# A nanobody against a FliG C-terminal domain-containing protein

Target, a flagellar motor switch protein FliG C-terminal domain-containing protein from Candidatus Levybacteria (possibly one domain of it): MKHKHFYSHLIQSTDITLEIAELDIQKQERVNLLSLFEVNIHASVVSAVLDELSPEDKKIFLKHLSEGNHKKLWQHLNQKIKNANRKIENTIKRVKKELLEDIQEAKKLKKKSKSF

Starting nanobody (VHH): QVQLQESGGGLVQAGGSLRLSCAASGRDSNRLVFGWFRQAPGTEREFVAAISYIDVFPYYADSVKGRFTISIDKAKNTVYLQMNSLKPEDTAVYYCAANGSRRRRRFRWYWGQGTQVTVSS

The site was mostly helical. The nanobody's CDR2 lay against target H5, H42 and V46, framework residues covered target L36, and the arginine-rich CDR3 reached acidic target residues including E98, D102 and E105. Numbering runs sequentially along each chain, rather than by an antibody scheme, and all mutations are in the nanobody.

Nothing was measured: the structures were predicted, and every effect on binding reflects how a model rated the interface.

## Round 1: D55L

D55L, in CDR2, was predicted to diminish binding sharply. The aspartate had hydrogen-bonded to target H42 and rested against target L65. With leucine, the model found no reliable placement for the nanobody. Leucine is similar in size but cannot accept a hydrogen bond, which suggests that the polar link mattered.

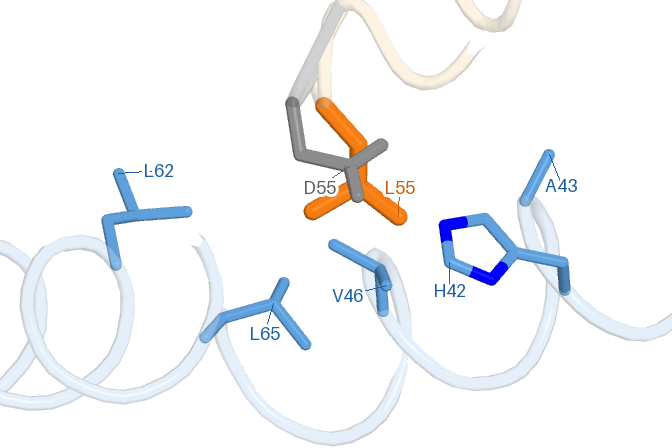
D55L overlaid on the earlier pose near target H42, V46 and L65, with the old side chain gray, the new one orange and target residues blue. Each close-up shows one of several predicted models, with close polar atoms joined by dashes; the discussion ignores those that don't recur across predictions.

## Round 2: R105K

With R105K, in CDR3, computed binding stayed about level. Arginine had formed salt bridges with target D102 and E105, whereas lysine only grazed target E98. Those bridges appeared dispensable, and the starting nanobody remained the best design so far.

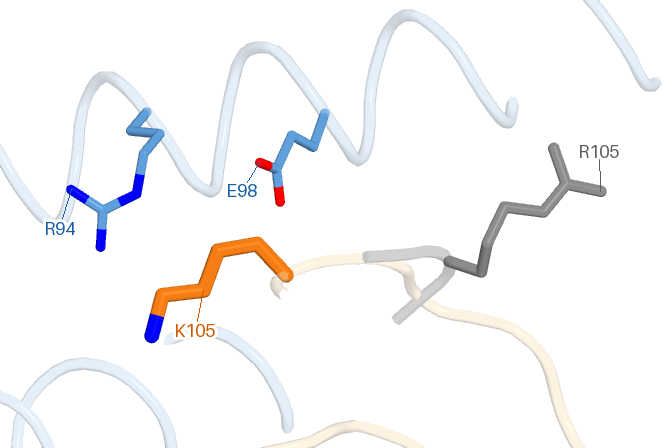
R105K near target R94 and E98, with the old binder overlaid on the new pose.

## Round 3: R102H

R102H, also in CDR3, was neither superior nor inferior by the score. The shorter, mostly uncharged histidine gave up a hydrogen bond to target S47 and a salt bridge with target D51, finding no lasting partner. Nanobody R105 also lost its bridge to target D102. The mutation was not kept.

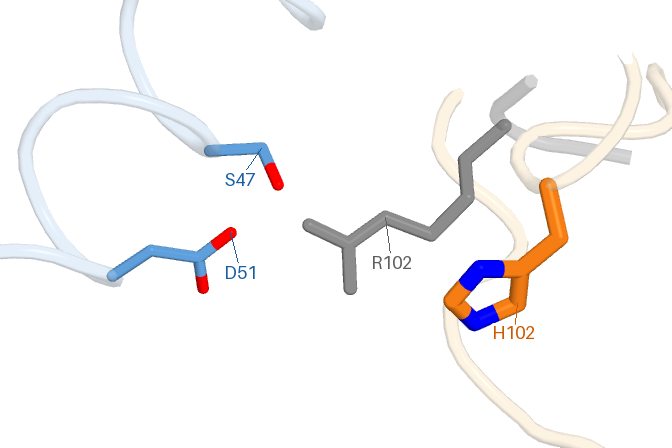
R102H beside target S47 and D51.

## Round 4: R106Y

R106Y left the nanobody about as likely to bind, by the model, and was set aside. This CDR3 arginine had hydrogen-bonded to target S44, touched V95 and paired with E98, but also sat near the target's positive R94. Tyrosine made no stable contact. Relief from repulsion may have offset the losses.

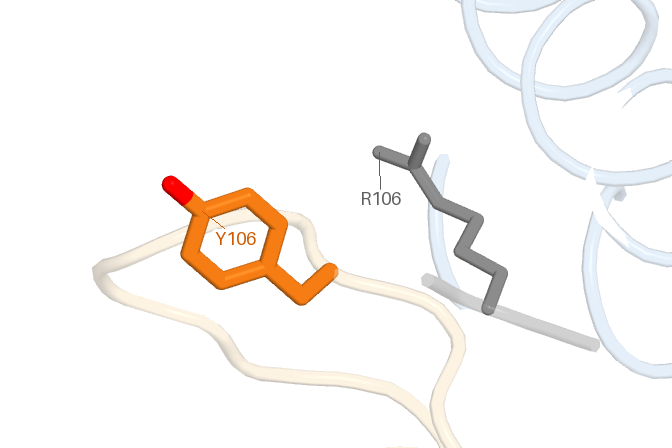
R106Y with the old binder overlaid on the new pose and no target residue close enough to draw.

## Round 5: F57L

F57L, in CDR2, made little difference to computed binding and was not retained. Phenylalanine had lain against target H5 and H42. Leucine held only H42, and nanobody Y59 lost its hydrogen bond to H5. A smaller hydrophobic side chain seemed sufficient here.

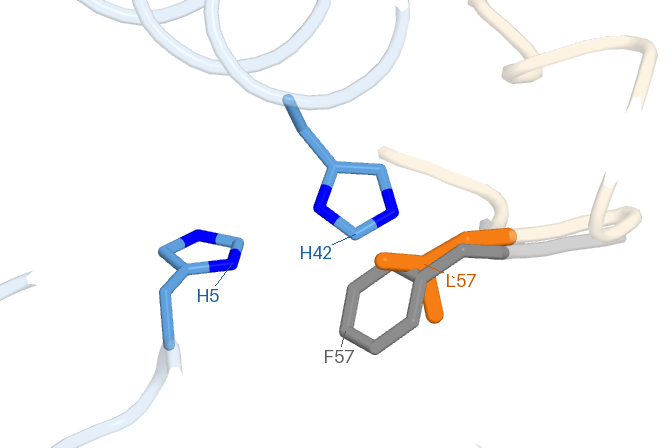
F57L next to target H5 and H42.

## Round 6: I54M

I54M was far inferior by the score. This CDR2 isoleucine had nestled against target V46, S47 and L50, and the methionine variant had no convincing bound pose. Both residues are hydrophobic, so the patch may need isoleucine's compact, branched shape.

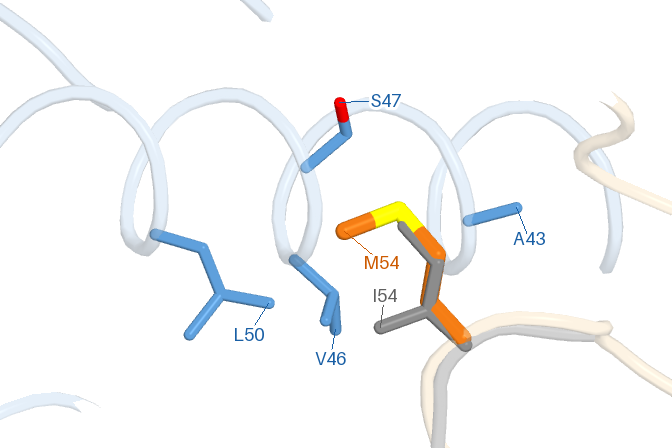
I54M overlaid on the earlier pose, with target V46, S47 and L50.

## Round 7: A50W

A50W, at the base of CDR2, was predicted to boost binding and gave a new best design so far. Alanine had touched only target V39. Tryptophan spread across target S35, L36 and V39 and hydrogen-bonded to S35, so its large ring probably filled underused space.

The framework contacts shifted too. Nanobody F37 and F47 let go of target L36, F37 met target N32, and nanobody E44 reached target Q26 and Q28.

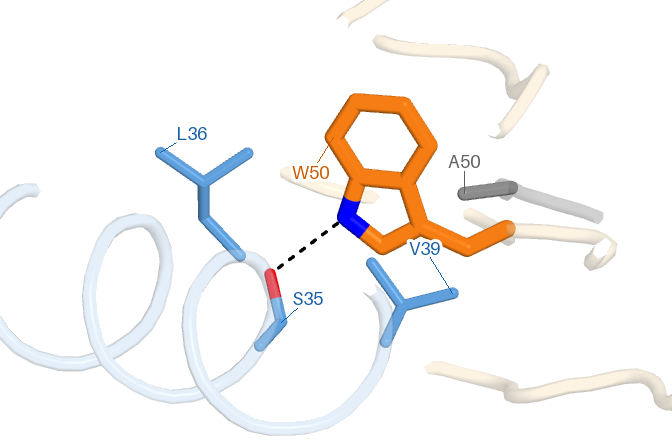
A50W against target S35, L36 and V39.

## Round 8: D55W

Adding D55W to the A50W design sent computed binding steeply down. Aspartate had been hydrogen-bonding to target H42 and touching V46 and L65, while the tryptophan variant could not be placed with confidence. Like leucine, tryptophan lacks the carboxylate, again pointing to the bond with H42. Its bulk may have added to the cost.

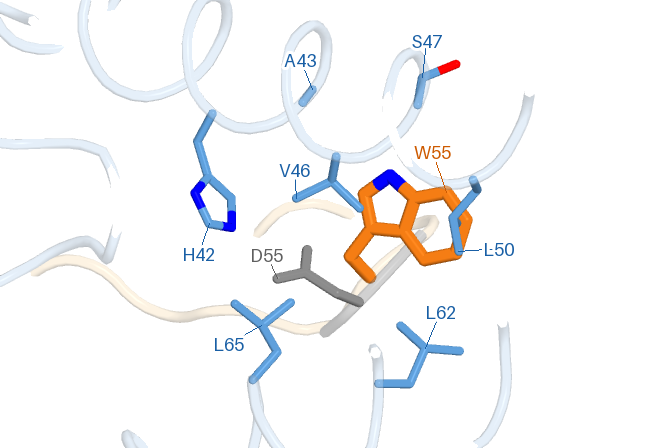
D55W among target H42, V46, L62 and L65.

## Round 9: F107I

F107I, in CDR3, made the nanobody less likely to bind, by the model. Phenylalanine had contacted target N40, V95, E98 and L99. Isoleucine kept only L99 and added a backbone hydrogen bond to target D102. The smaller side chain apparently could not cover the same surface.

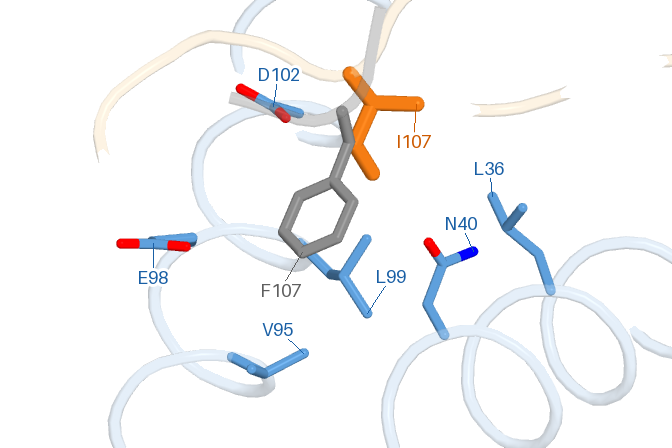
F107I with target N40, V95, E98, L99 and D102.

## Round 10: F57D

Computed binding fell a long way with F57D. The phenylalanine's packing on target H5 and H42 gave way to a complex with no dependable pose. Since leucine had been tolerated, the likely problem was replacing nonpolar surface with a short, charged group.

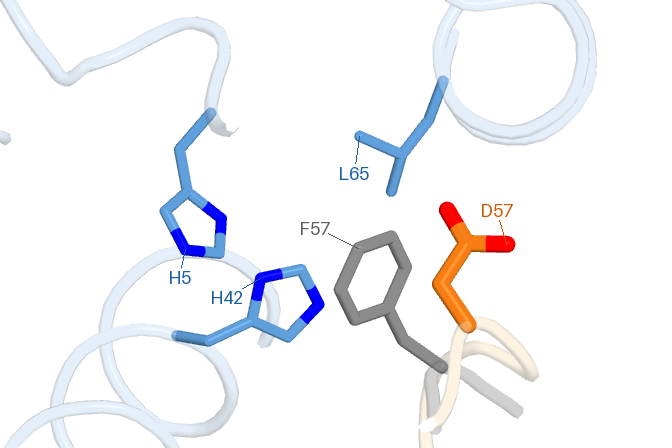
F57D overlaid on the earlier pose near target H5, H42 and L65.

## Round 11: F107E

F107E was predicted to diminish binding severely. Glutamate kept no consistent contact where the ring had met target N40, V95, E98 and L99, and nanobody N99 lost its hydrogen bond to target N40. A negative charge probably suits neither this hydrophobic patch nor its acidic rim.

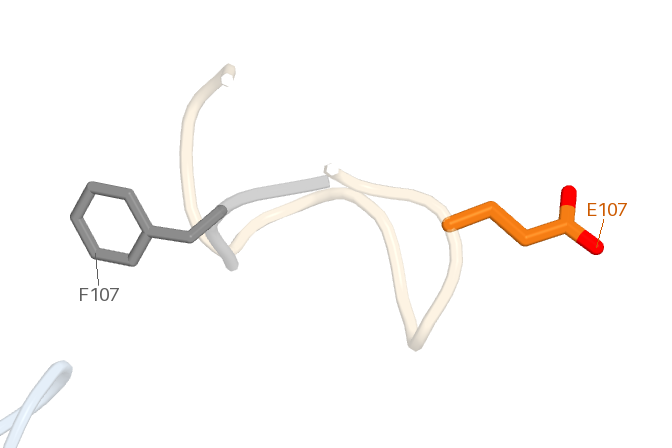
F107E with the old binder overlaid on the new pose and no target residue within drawing range.

## Round 12: S101R

S101R, in CDR3, was superior by the score and joined A50W in the best design so far. Serine had only brushed target E98. Arginine lay against it and formed a salt bridge, despite the like charge of target R94 nearby. Nanobody R106 also gained a bridge to target D102. The longer reach plausibly helped anchor the loop.

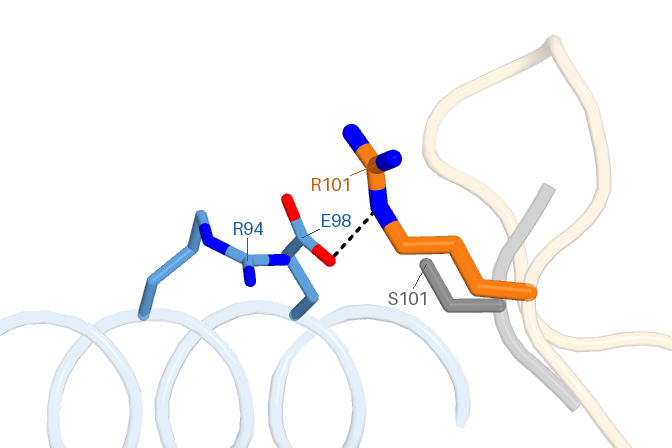
S101R beside target R94 and E98.

## Round 13: F107E

Tried on the design carrying A50W and S101R, F107E again left the nanobody much less likely to bind, by the model. The ring's packing on target N40, E98 and L99 disappeared, as did a backbone hydrogen bond to target D102. Glutamate instead sat close to that aspartate, where repulsion would be expected, and nanobody W50 lost touch with target L36.

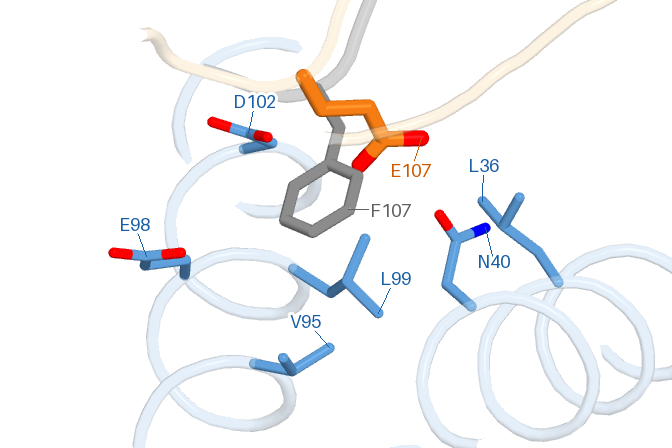
F107E near target N40, E98, L99 and D102.

## Round 14: S52N

S52N, in CDR2, left computed binding essentially unchanged and was dropped. Serine had skimmed target V39 and H42, and asparagine was just as loosely associated with H42 and A43. The larger polar group seemed to add no useful packing.

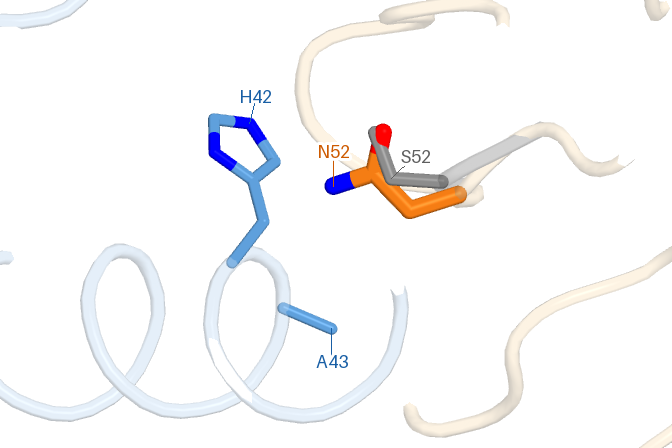
S52N by target H42 and A43.

## Round 15: R101E

R101E was roughly equal by the score, so arginine stayed. Reversing the charge swapped the partners: glutamate formed a salt bridge with target R94 and sat near the like-charged E98. This suggests that reaching the target's charged pair mattered more than the sign of the charge.

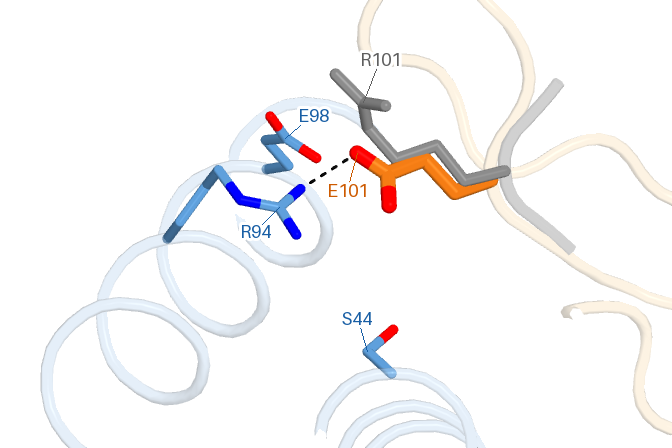
R101E with target S44, R94 and E98.

## Round 16: S52T

Computed binding went up with S52T, which was added to the best design so far. Where serine had made only glancing contact with target V39 and H42, threonine settled against H42. Its extra methyl group probably closed a small gap.

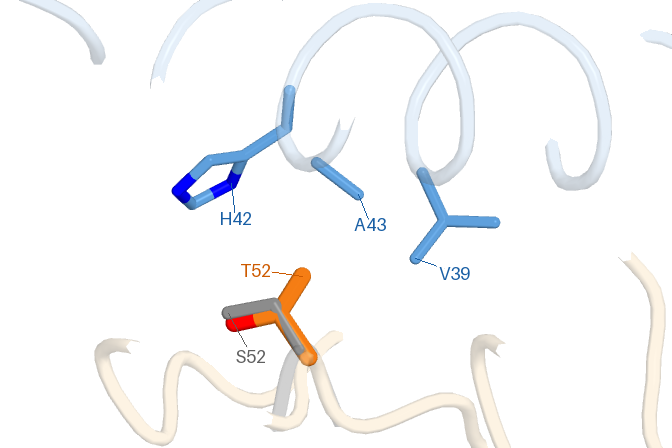
S52T near target V39, H42 and A43.

## Round 17: T52A

T52A was predicted to diminish binding, so threonine was kept. Alanine lost the firm contact with target H42 and only grazed V39, H42 and A43, while nanobody R106 came away from target E105. Of the residues tried here, only threonine packed on H42, which supports a role for its branched shape.

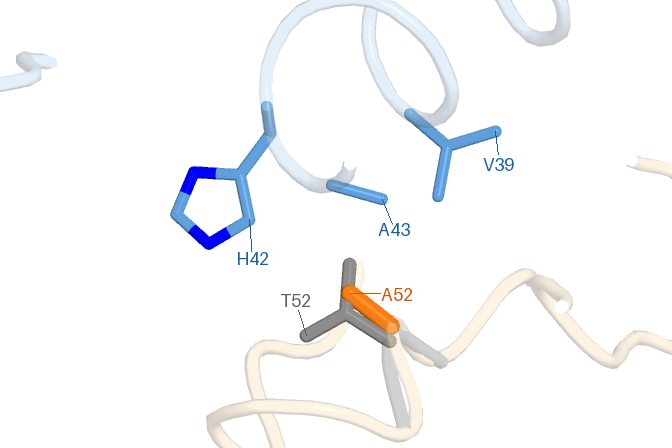
T52A near target V39, H42 and A43.

## The best design

The best design overall carried A50W, S52T and S101R. It was far superior to the start by the score, and its interface was predicted with confidence.

Final sequence: QVQLQESGGGLVQAGGSLRLSCAASGRDSNRLVFGWFRQAPGTEREFVAWITYIDVFPYYADSVKGRFTISIDKAKNTVYLQMNSLKPEDTAVYYCAANGRRRRRRFRWYWGQGTQVTVSS

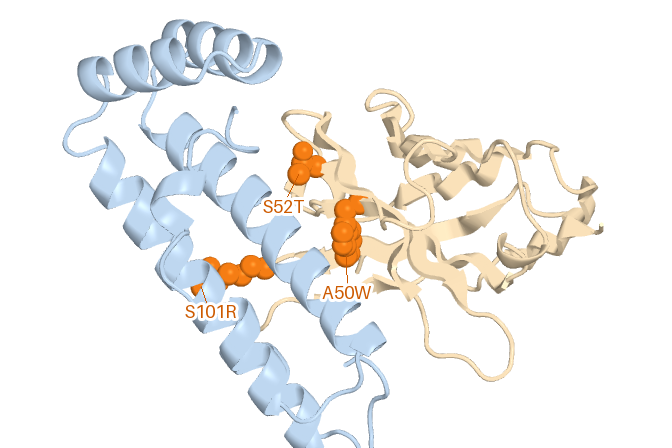
The whole final complex, with the target pale blue, the binder pale orange and side chains that differ from the start shown as orange spheres.

## What the predictions favor

CDR2 carried much of the modelled interface. The predictions favored tryptophan at nanobody position 50 to cover target S35, L36 and V39, and isoleucine at 54 against target V46 and L50. Around target H42, they favored threonine at 52, a hydrogen-bonding aspartate at 55, and a hydrophobic residue at 57, either phenylalanine or leucine.

In CDR3, they favored phenylalanine at 107 on the patch around target L99, and a long charged side chain at 101 facing target R94 and E98. The arginines at nanobody 102, 105 and 106 each tolerated the replacement tried, so a modelled salt bridge was not necessarily an important one.

The choices to avoid were leucine or tryptophan at 55, methionine at 54, and an acidic residue at 57 or 107. Shrinking to isoleucine at 107 or alanine at 52 also lowered predicted binding, though less severely.